Scientist: The target is the Agamous-like MADS-box protein AGL1, from seed plants. The site is a beta strand and the helices around it.

Target sequence: MEFPNLDPESSSQKKMGRGKIEIKRIENTTNRQVTFCKRRNGLLKKAYELSVLCDAEVALIVFSSRGRLYEYANNSVRATIERYKKACSDATTPGSVAEANIQFYQQEATKLRRQIRDVQNMNRHILGEALSSLTFKELKNLEGRLEKGICRIRSKKNELLFAEIGFMQKREVELQNDNMYLRAKVSLSA

Starting minibinder, 65 residues: QPFIYLLIRFPGKKRWAFLFIRKKKPRGGELLPNGRYSFNLPSKDGKPAIFEIDEDMDADLYDVN

Structure prediction before any mutation:
């Protein structure tokens, strides 16, 4: 089922100022975890603000790379989804178009639930959990993927460390030159 | 990759906006050249509100004066 048709304004009245937070790519895993939690909390706050600003019923579902599910709704996620399903059902008229729209949203909901479960399972497997559900072939494939992932992570770690060493070496030379200049300047003043 | 699903219902109307970030063409909004998804939504005052979000959950909400 298509979303109810929204009539977006085709004309803009005025350029808006933007309160955009500039995002830097996090170079280590700990900083990425903190940034995700900050962004998730920020998104949850924006969903609340959206519900107030637009007087709208909002349901938000966020699935993290660590397999955790986060939900927000100004009522409840379940109630909002059920109201959505009922609205799709009530909008059904006799005819294939209405039936196709209802089937689309029902299939989309089912696909979304499956995608969430699949991602959660994959995350558990990567952490070495729930392995009893895997065949030997699946375990071998998982092992190979993890080995490749570890190699790529190690390469990135070395890249970052090498860049930091390079920065420190460059800074050391700069300070040495500053020291020599200042020492010469003091000597000439004496 | 994070999944984000956002369902919005406007009271007194059968309108819904739906965002699934992994789609190139979200319903009820548009994908901007900078990779952000932008939605023009009616505020309760009747003035447009703009909601922007990207795949990294960086979200902004603007009131149009």
């Amino acid at each position: 089922m298509e979303f109810p048709n929204l009539d977006p304004e085709s004309s803009s009245q005025k350029k808006m100022g933007r309160g955009k937070i500039e995002i830097k790519r996090i170079e280590n895993t700990t900083n990425r975890q903190v940034t995700f939690c900050k962004r998730r909390n920020g998104l949850l706050k924006k969903a609340y603000e959206l519900s107030v600003l637009c007087d709208a019923e909002v349901a938000l579902i966020v699935f993290s790379s660590r397999g955790r599910l986060y939900e927000y709704a100004n009522n409840s996620v379940r109630a909002t989804i059920e109201r959505y399903k009922k609205a799709c059902s009530d909008a059904t008229t006799p005819g294939s178009v209405a039936e196709a729209n209802i089937q689309f949203y029902q299939q989309e909901a089912t696909k979304l639930r499956r995608q969430i479960r699949d991602v959660q399972n994959m995350n558990r497997h990567i952490l070495g959990e729930a392995l009893s559900s895997l065949t030997f072939k699946e375990l071998k494939n998982l092992e190979g993927r993890l080995e490749k992932g570890i190699c790529r992570i190690r390469s990135k770690k070395n890249e970052l460390l090498f860049a930091e060493i390079g920065f420190m070496q460059k800074r050391e030379v700069e300070l040495q030159n500053d020291n020599m200049y200042l020492r010469a300047k003091v000597s000439l003043s004496a | 990759q994070p999944f984000i699903y956002l369902l919005i219902r406007f009271p007194g109307k059968k309108r819904w906006a739906f965002l699934f970030i992994r789609k190139k063409k979200p319903r009820g909004g548009e994908l901007l050249p900078n990779g952000r998804y932008s939605f023009n939504l009616p505020s309760k005052d009747g003035k447009p509100a703009i909601f922007e979000i990207d795949e990294d959950m960086d979200a902004d909400l603007y009131d149009v004066n």

How do they meet?

Colleague: The binder's first strand pairs with the target's strand from Glu57 to Phe63, while later strands cover the target helix bearing Leu43, Leu50 and Leu53. All structures and binding outcomes here come from computation, not measurement.

Scientist: What does F20D, in the second strand, do?

Colleague: Computed binding goes up sharply. Binder Phe20 has no stable partner, whereas aspartate hydrogen-bonds to target Asn101. Trading an unused hydrophobic ring for a polar contact may explain the gain. This variant becomes the working design.

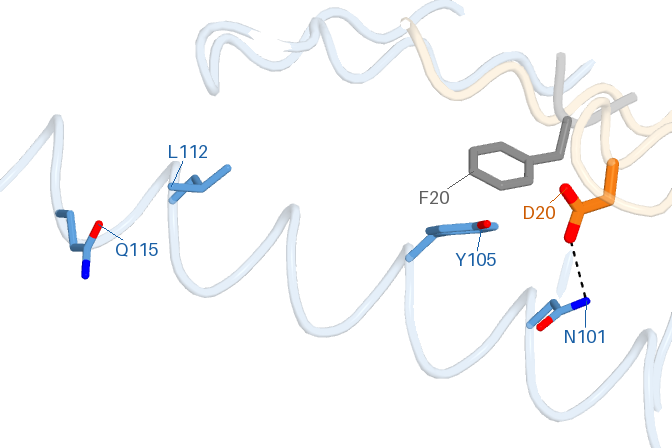
F20D, with the old side chain gray, the new one orange, and target residues including Asn101 and Tyr105 blue. The close-ups each come from a single predicted structure, whose polar contacts are dashed; a bond that most other predictions lack is treated as absent in the text.

Scientist: And R9K with D63E?

Colleague: Computed binding goes up, and both changes are kept. Binder Lys9 retains the backbone bond to target Glu57, losing arginine's salt bridge there but also its closeness to positively charged target Arg83. Binder residue 63 still rests on target Leu53. Reduced repulsion may help, though neither change can be credited alone.

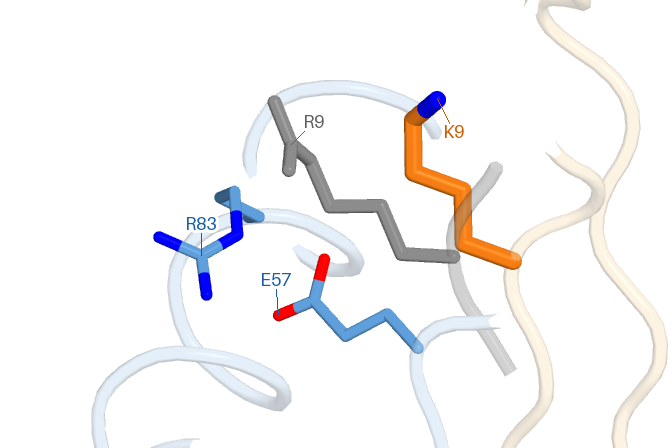
R9K beside target Glu57 and Arg83.

Scientist: What about P11N, in the loop after the first strand?

Colleague: It sends computed binding down. Proline lies against target Ala56, while asparagine hydrogen-bonds to the backbone and side chain of target Asp55. Proline's rigid ring may shape the loop in a way those bonds cannot replace.

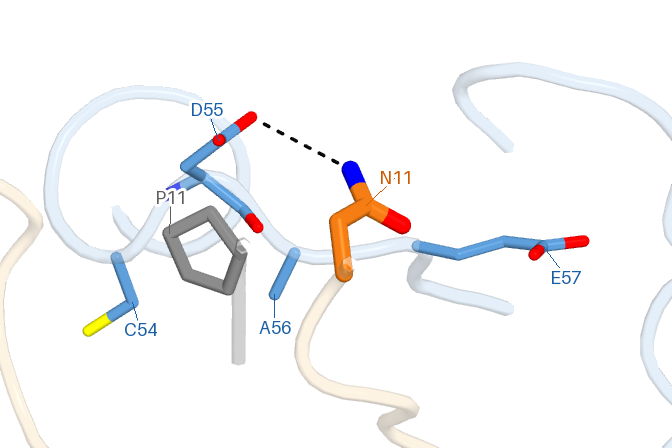
P11N with target Asp55 and Ala56.

Scientist: How does F51Q, in the fifth strand, fare?

Colleague: Computed binding goes far down. Binder Phe51 presses against target Lys46 and Leu50, and with glutamine the binder cannot be placed reliably. A polar amide is probably a poor substitute against leucine and the hydrocarbon stem of lysine.

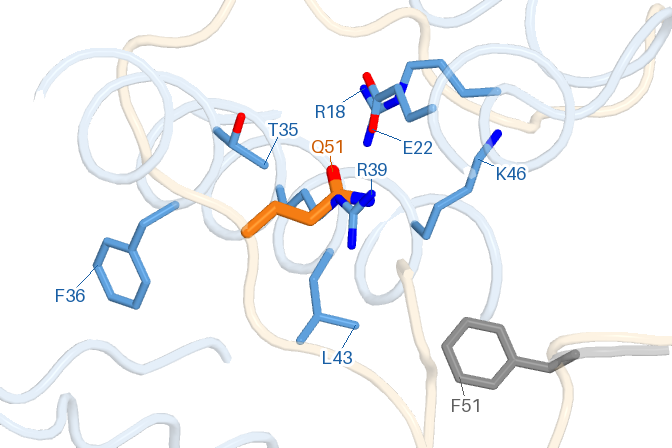
F51Q laid onto the earlier design's pose, near target Leu43 and Lys46.

Scientist: Suppose F3Y and P11K come together?

Colleague: Computed binding goes down. Like the phenylalanine, binder Tyr3 touches target Phe63 and bonds to its backbone. Binder Lys11 exchanges proline's contact with target Ala56 for a salt bridge to target Asp55. This variant cannot separate their effects.

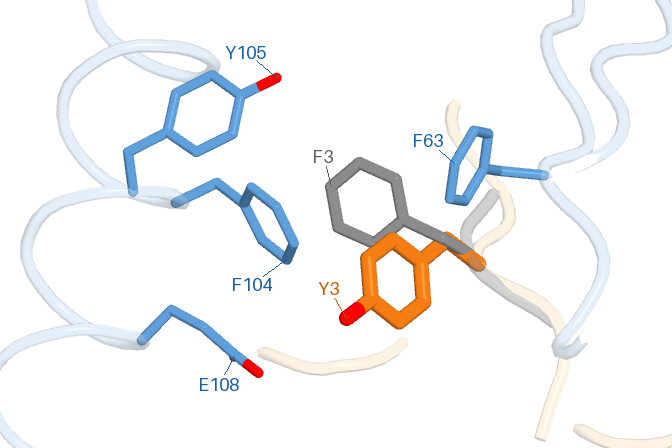
F3Y with target Phe63, Phe104 and Tyr105.

Scientist: What happens with Y5H, in the first strand?

Colleague: Computed binding holds about level, and tyrosine stays. Histidine preserves the backbone bond to target Ile61 but gives up packing against target Ile61, Ile102 and Tyr105. That suggests strand pairing matters more here than the larger ring.

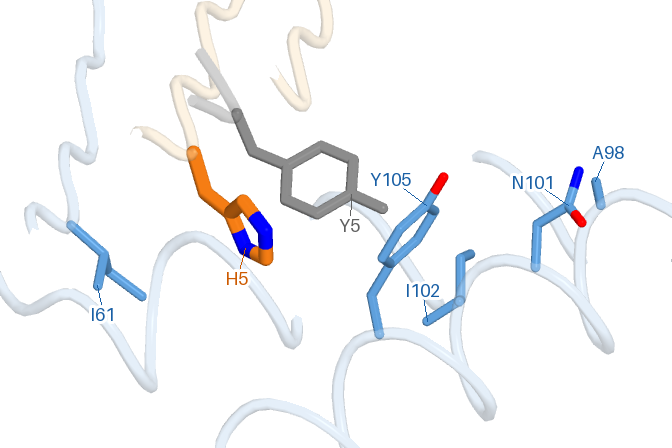
Y5H near target Ile61, Ile102 and Tyr105.

Scientist: And D58V, in the sixth strand?

Colleague: That takes computed binding steeply down. Binder Asp58 only grazes target Arg18 and Arg39. Valine finds no lasting contact, the binder shifts, and its Met57 leaves target Phe36. Longer-range attraction to the arginines could matter, but such faint contacts do not explain so large a loss.

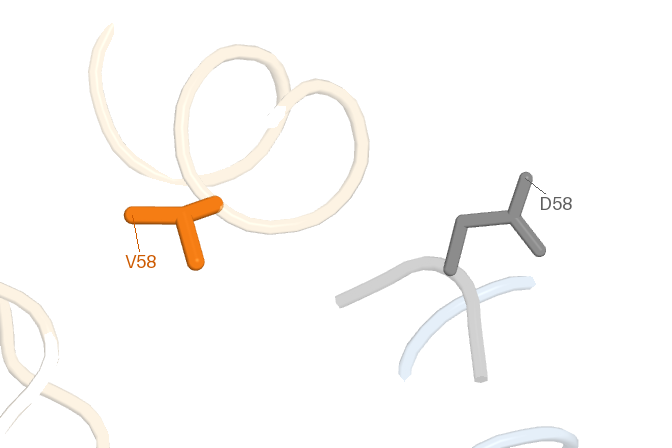
D58V, with the old binder laid onto the new pose and no target residue close enough to draw.

Scientist: What does P11K do alone?

Colleague: Computed binding goes down here too. Proline's contact with target Ala56 gives way to a glancing one between lysine and target Asp55. The binder moves, and its Lys44 loses a hydrogen bond to the backbone of target Val52. So P11K is costly even without F3Y.

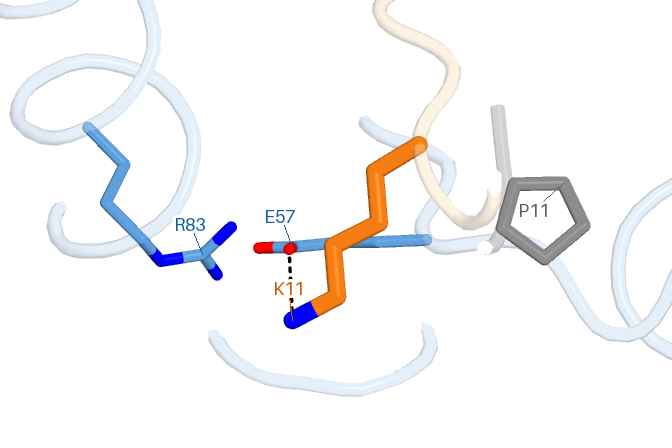
P11K near target Glu57 and Arg83, with the old binder laid onto the new pose.

Scientist: And P11K with W16F, in the second strand?

Colleague: The pair brings computed binding down. Binder Trp16 spans target Thr80, Arg83, Tyr84 and Ala87, while the smaller phenylalanine reaches only Tyr84. Binder Lys11 forms a salt bridge with target Asp55. The lost coverage may hurt, but P11K is already unfavorable by itself.

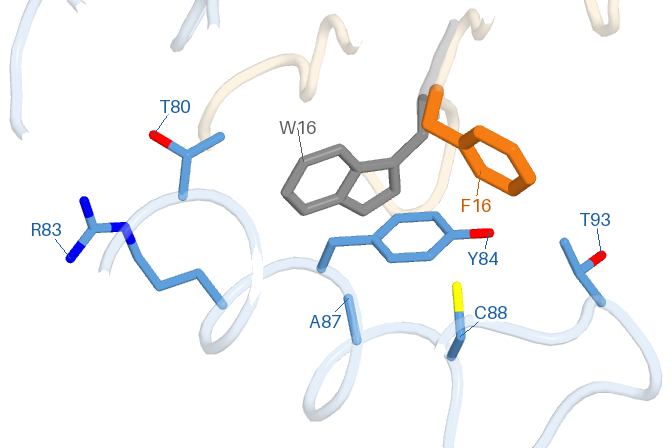
W16F with target Thr80, Arg83, Tyr84 and Ala87.

Scientist: How about K23Y with L61K?

Colleague: Computed binding goes down a long way. In the sixth strand, binder Leu61 nestles against target Glu49, Leu50 and Leu53, whereas lysine, in a shifted pose, merely brushes target Phe36 and Arg39. Binder loop residue 23 loses its faint contact with target Asn101. A charge on the leucine patch is the likelier cause, though it is not isolated.

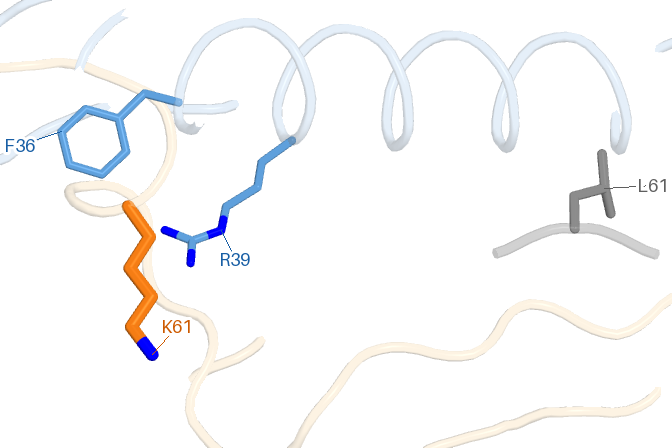
L61K near target Phe36 and Arg39, with the old binder laid onto the new pose.

Scientist: What comes of Q1L with S43Q?

Colleague: Computed binding goes down. The binder's first residue loses a light touch on target Ser65, and its residue 43 meets target Leu53 as either serine or glutamine. Binder Asp56 even gains a salt bridge to target Arg39, so the contacts leave the decline unexplained.

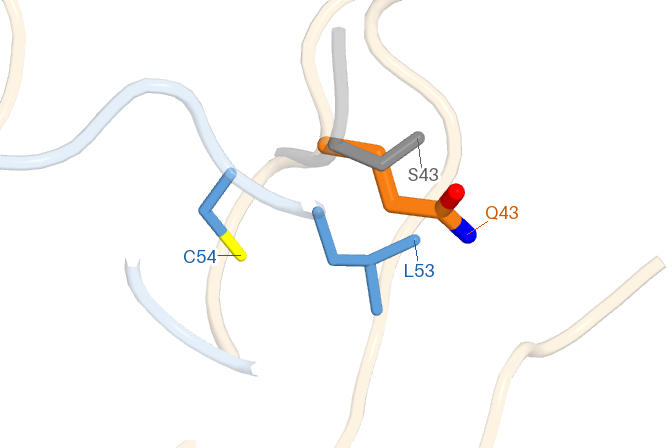
S43Q beside target Leu53 and Cys54.

Scientist: And the loop changes Q1I and D56N?

Colleague: Computed binding is about the same, and neither is kept. Isoleucine drops glutamine's slight contact with target Ser65, while binder residue 56 skims target Arg39 with or without its charge. Both positions appear peripheral.

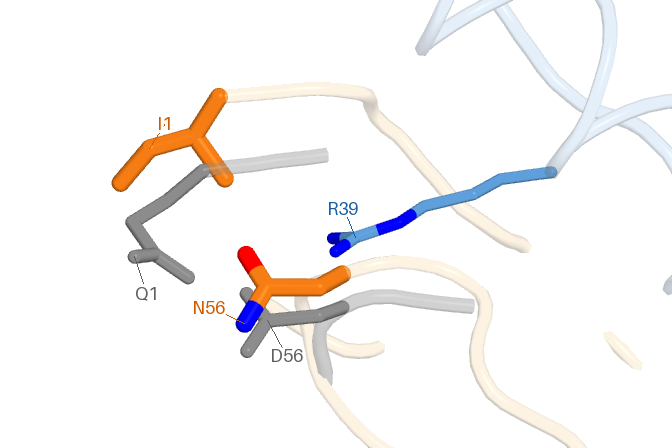
D56N and Q1I, with target Arg39.

Scientist: What does F3Q do?

Colleague: Computed binding goes up, and the change joins the working design. Glutamine keeps both the backbone bond and the packing with target Phe63, so a ring seems unnecessary. Nearby, binder Tyr5 gains contact with target Ala100 and a hydrogen bond to target Gln103, and binder Phe18 trades target Ile102 for Ser96. The benefit may come through those neighbors.

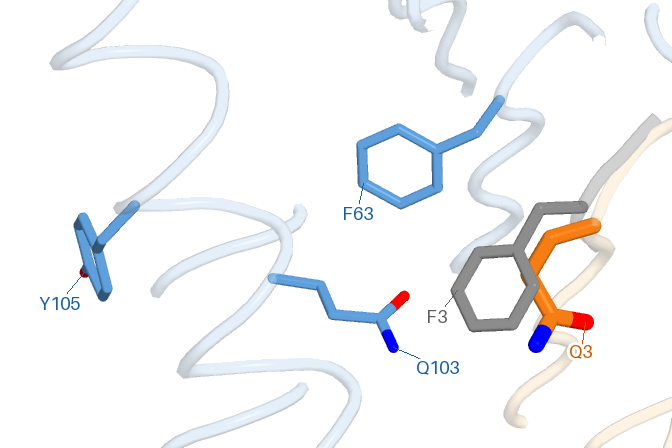
F3Q with target Phe63, Gln103 and Tyr105.

Scientist: How does S43M, in the fourth strand, compare?

Colleague: Computed binding hardly moves, so serine remains. Either side chain lies against target Leu53. Binder Leu61 picks up target Cys54, while binder Pro11 and Glu63 lose contacts. Extra hydrophobic bulk seems to bring no net benefit here.

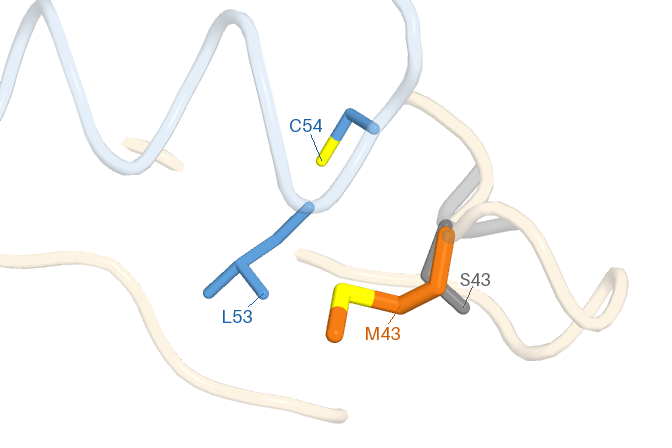
S43M beside target Leu53 and Cys54.

Scientist: And E63Q?

Colleague: It leaves computed binding essentially unchanged, and glutamate stays. The two similarly shaped side chains both rest on target Leu53, a contact that apparently needs no charge.

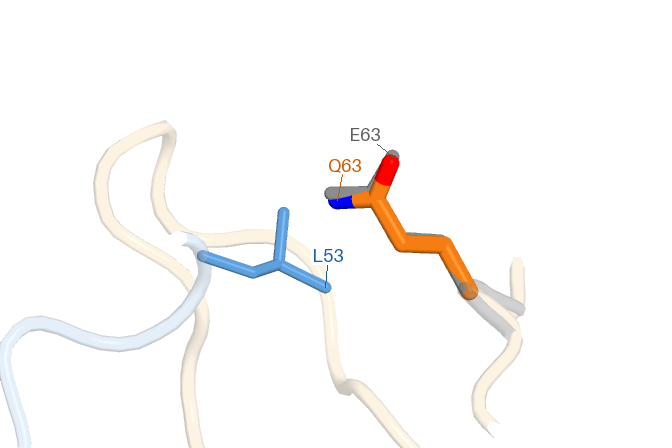
E63Q beside target Leu53.

Scientist: What about K23Q with P42Q?

Colleague: Computed binding stays roughly level, and the working design is unchanged. Binder Lys23 has a salt bridge to target Glu99, whereas glutamine just grazes target Tyr105. Binder residue 42 remains at the fringe of target Cys54. The salt bridge looks dispensable in this pairing, as do binder Tyr5's contacts with target Ala100 and Gln103, which also disappear.

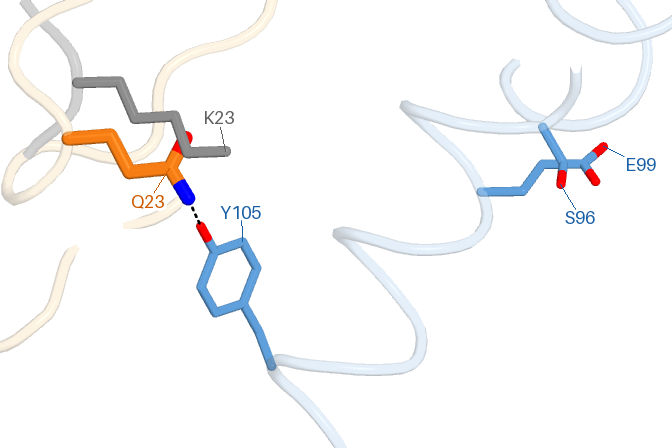
K23Q with target Ser96, Glu99 and Tyr105.

Scientist: And A59D, in the sixth strand?

Colleague: Computed binding goes down heavily. Binder Ala59 fits against target Lys46, and the aspartate variant has no trustworthy placement. Although an acid might be expected to suit lysine, this spot probably needs a small nonpolar group.

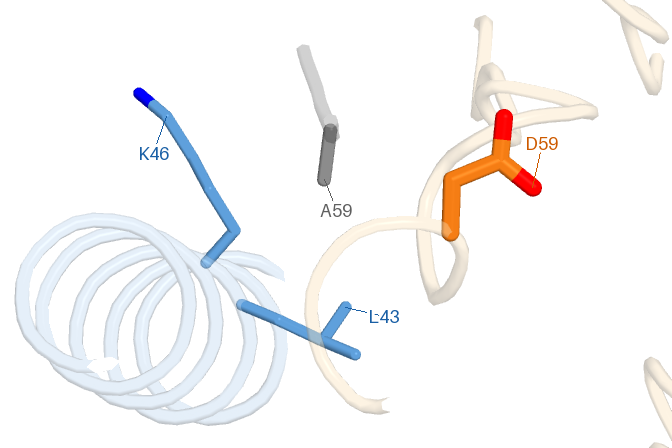
A59D laid onto the earlier design's pose, with target Leu43 and Lys46.

Scientist: Which design is best overall?

Colleague: The one carrying F3Q, R9K, F20D and D63E. Its computed binding is far above the start's, and its interface is confidently predicted. In this model binder Asp20 lacks the bond to target Asn101 and sits near the like charge of target Glu99, so the reason for its benefit remains uncertain.

Final sequence: QPQIYLLIKFPGKKRWAFLDIRKKKPRGGELLPNGRYSFNLPSKDGKPAIFEIDEDMDADLYEVN

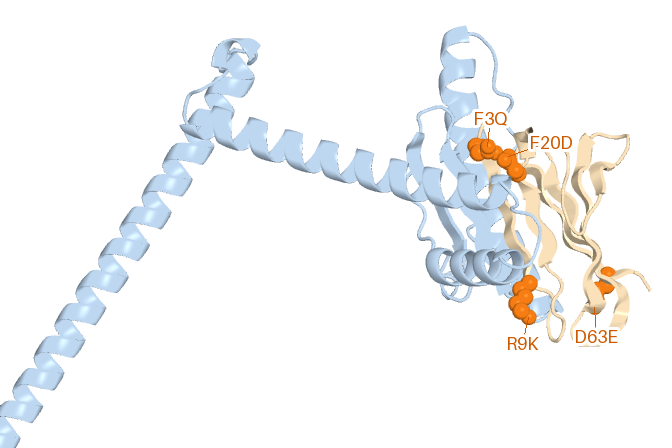
The whole final complex, with the target pale blue, the binder pale orange, and side chains that differ from the start as orange spheres.

Scientist: So what does this target want from a binder?

Colleague: The predictions favor an edge strand whose residues 3, 5, 7 and 9 make backbone bonds to target Phe63, Ile61, Ala59 and Glu57. They prefer glutamine at binder position 3, proline at 11 and aspartate over phenylalanine at 20, with binder Trp16 providing broad coverage around target Tyr84.

Over the target helix from Leu43 to Leu53, they favor a nonpolar binder face: aromatic Phe51, small Ala59, and Leu41, Ile53, Met57 and Leu61. They argue against polar or charged replacements at binder positions 51, 59 and probably 61, against trading Pro11 for extra polar bonds, and against valine in place of Asp58, however little that residue seems to touch.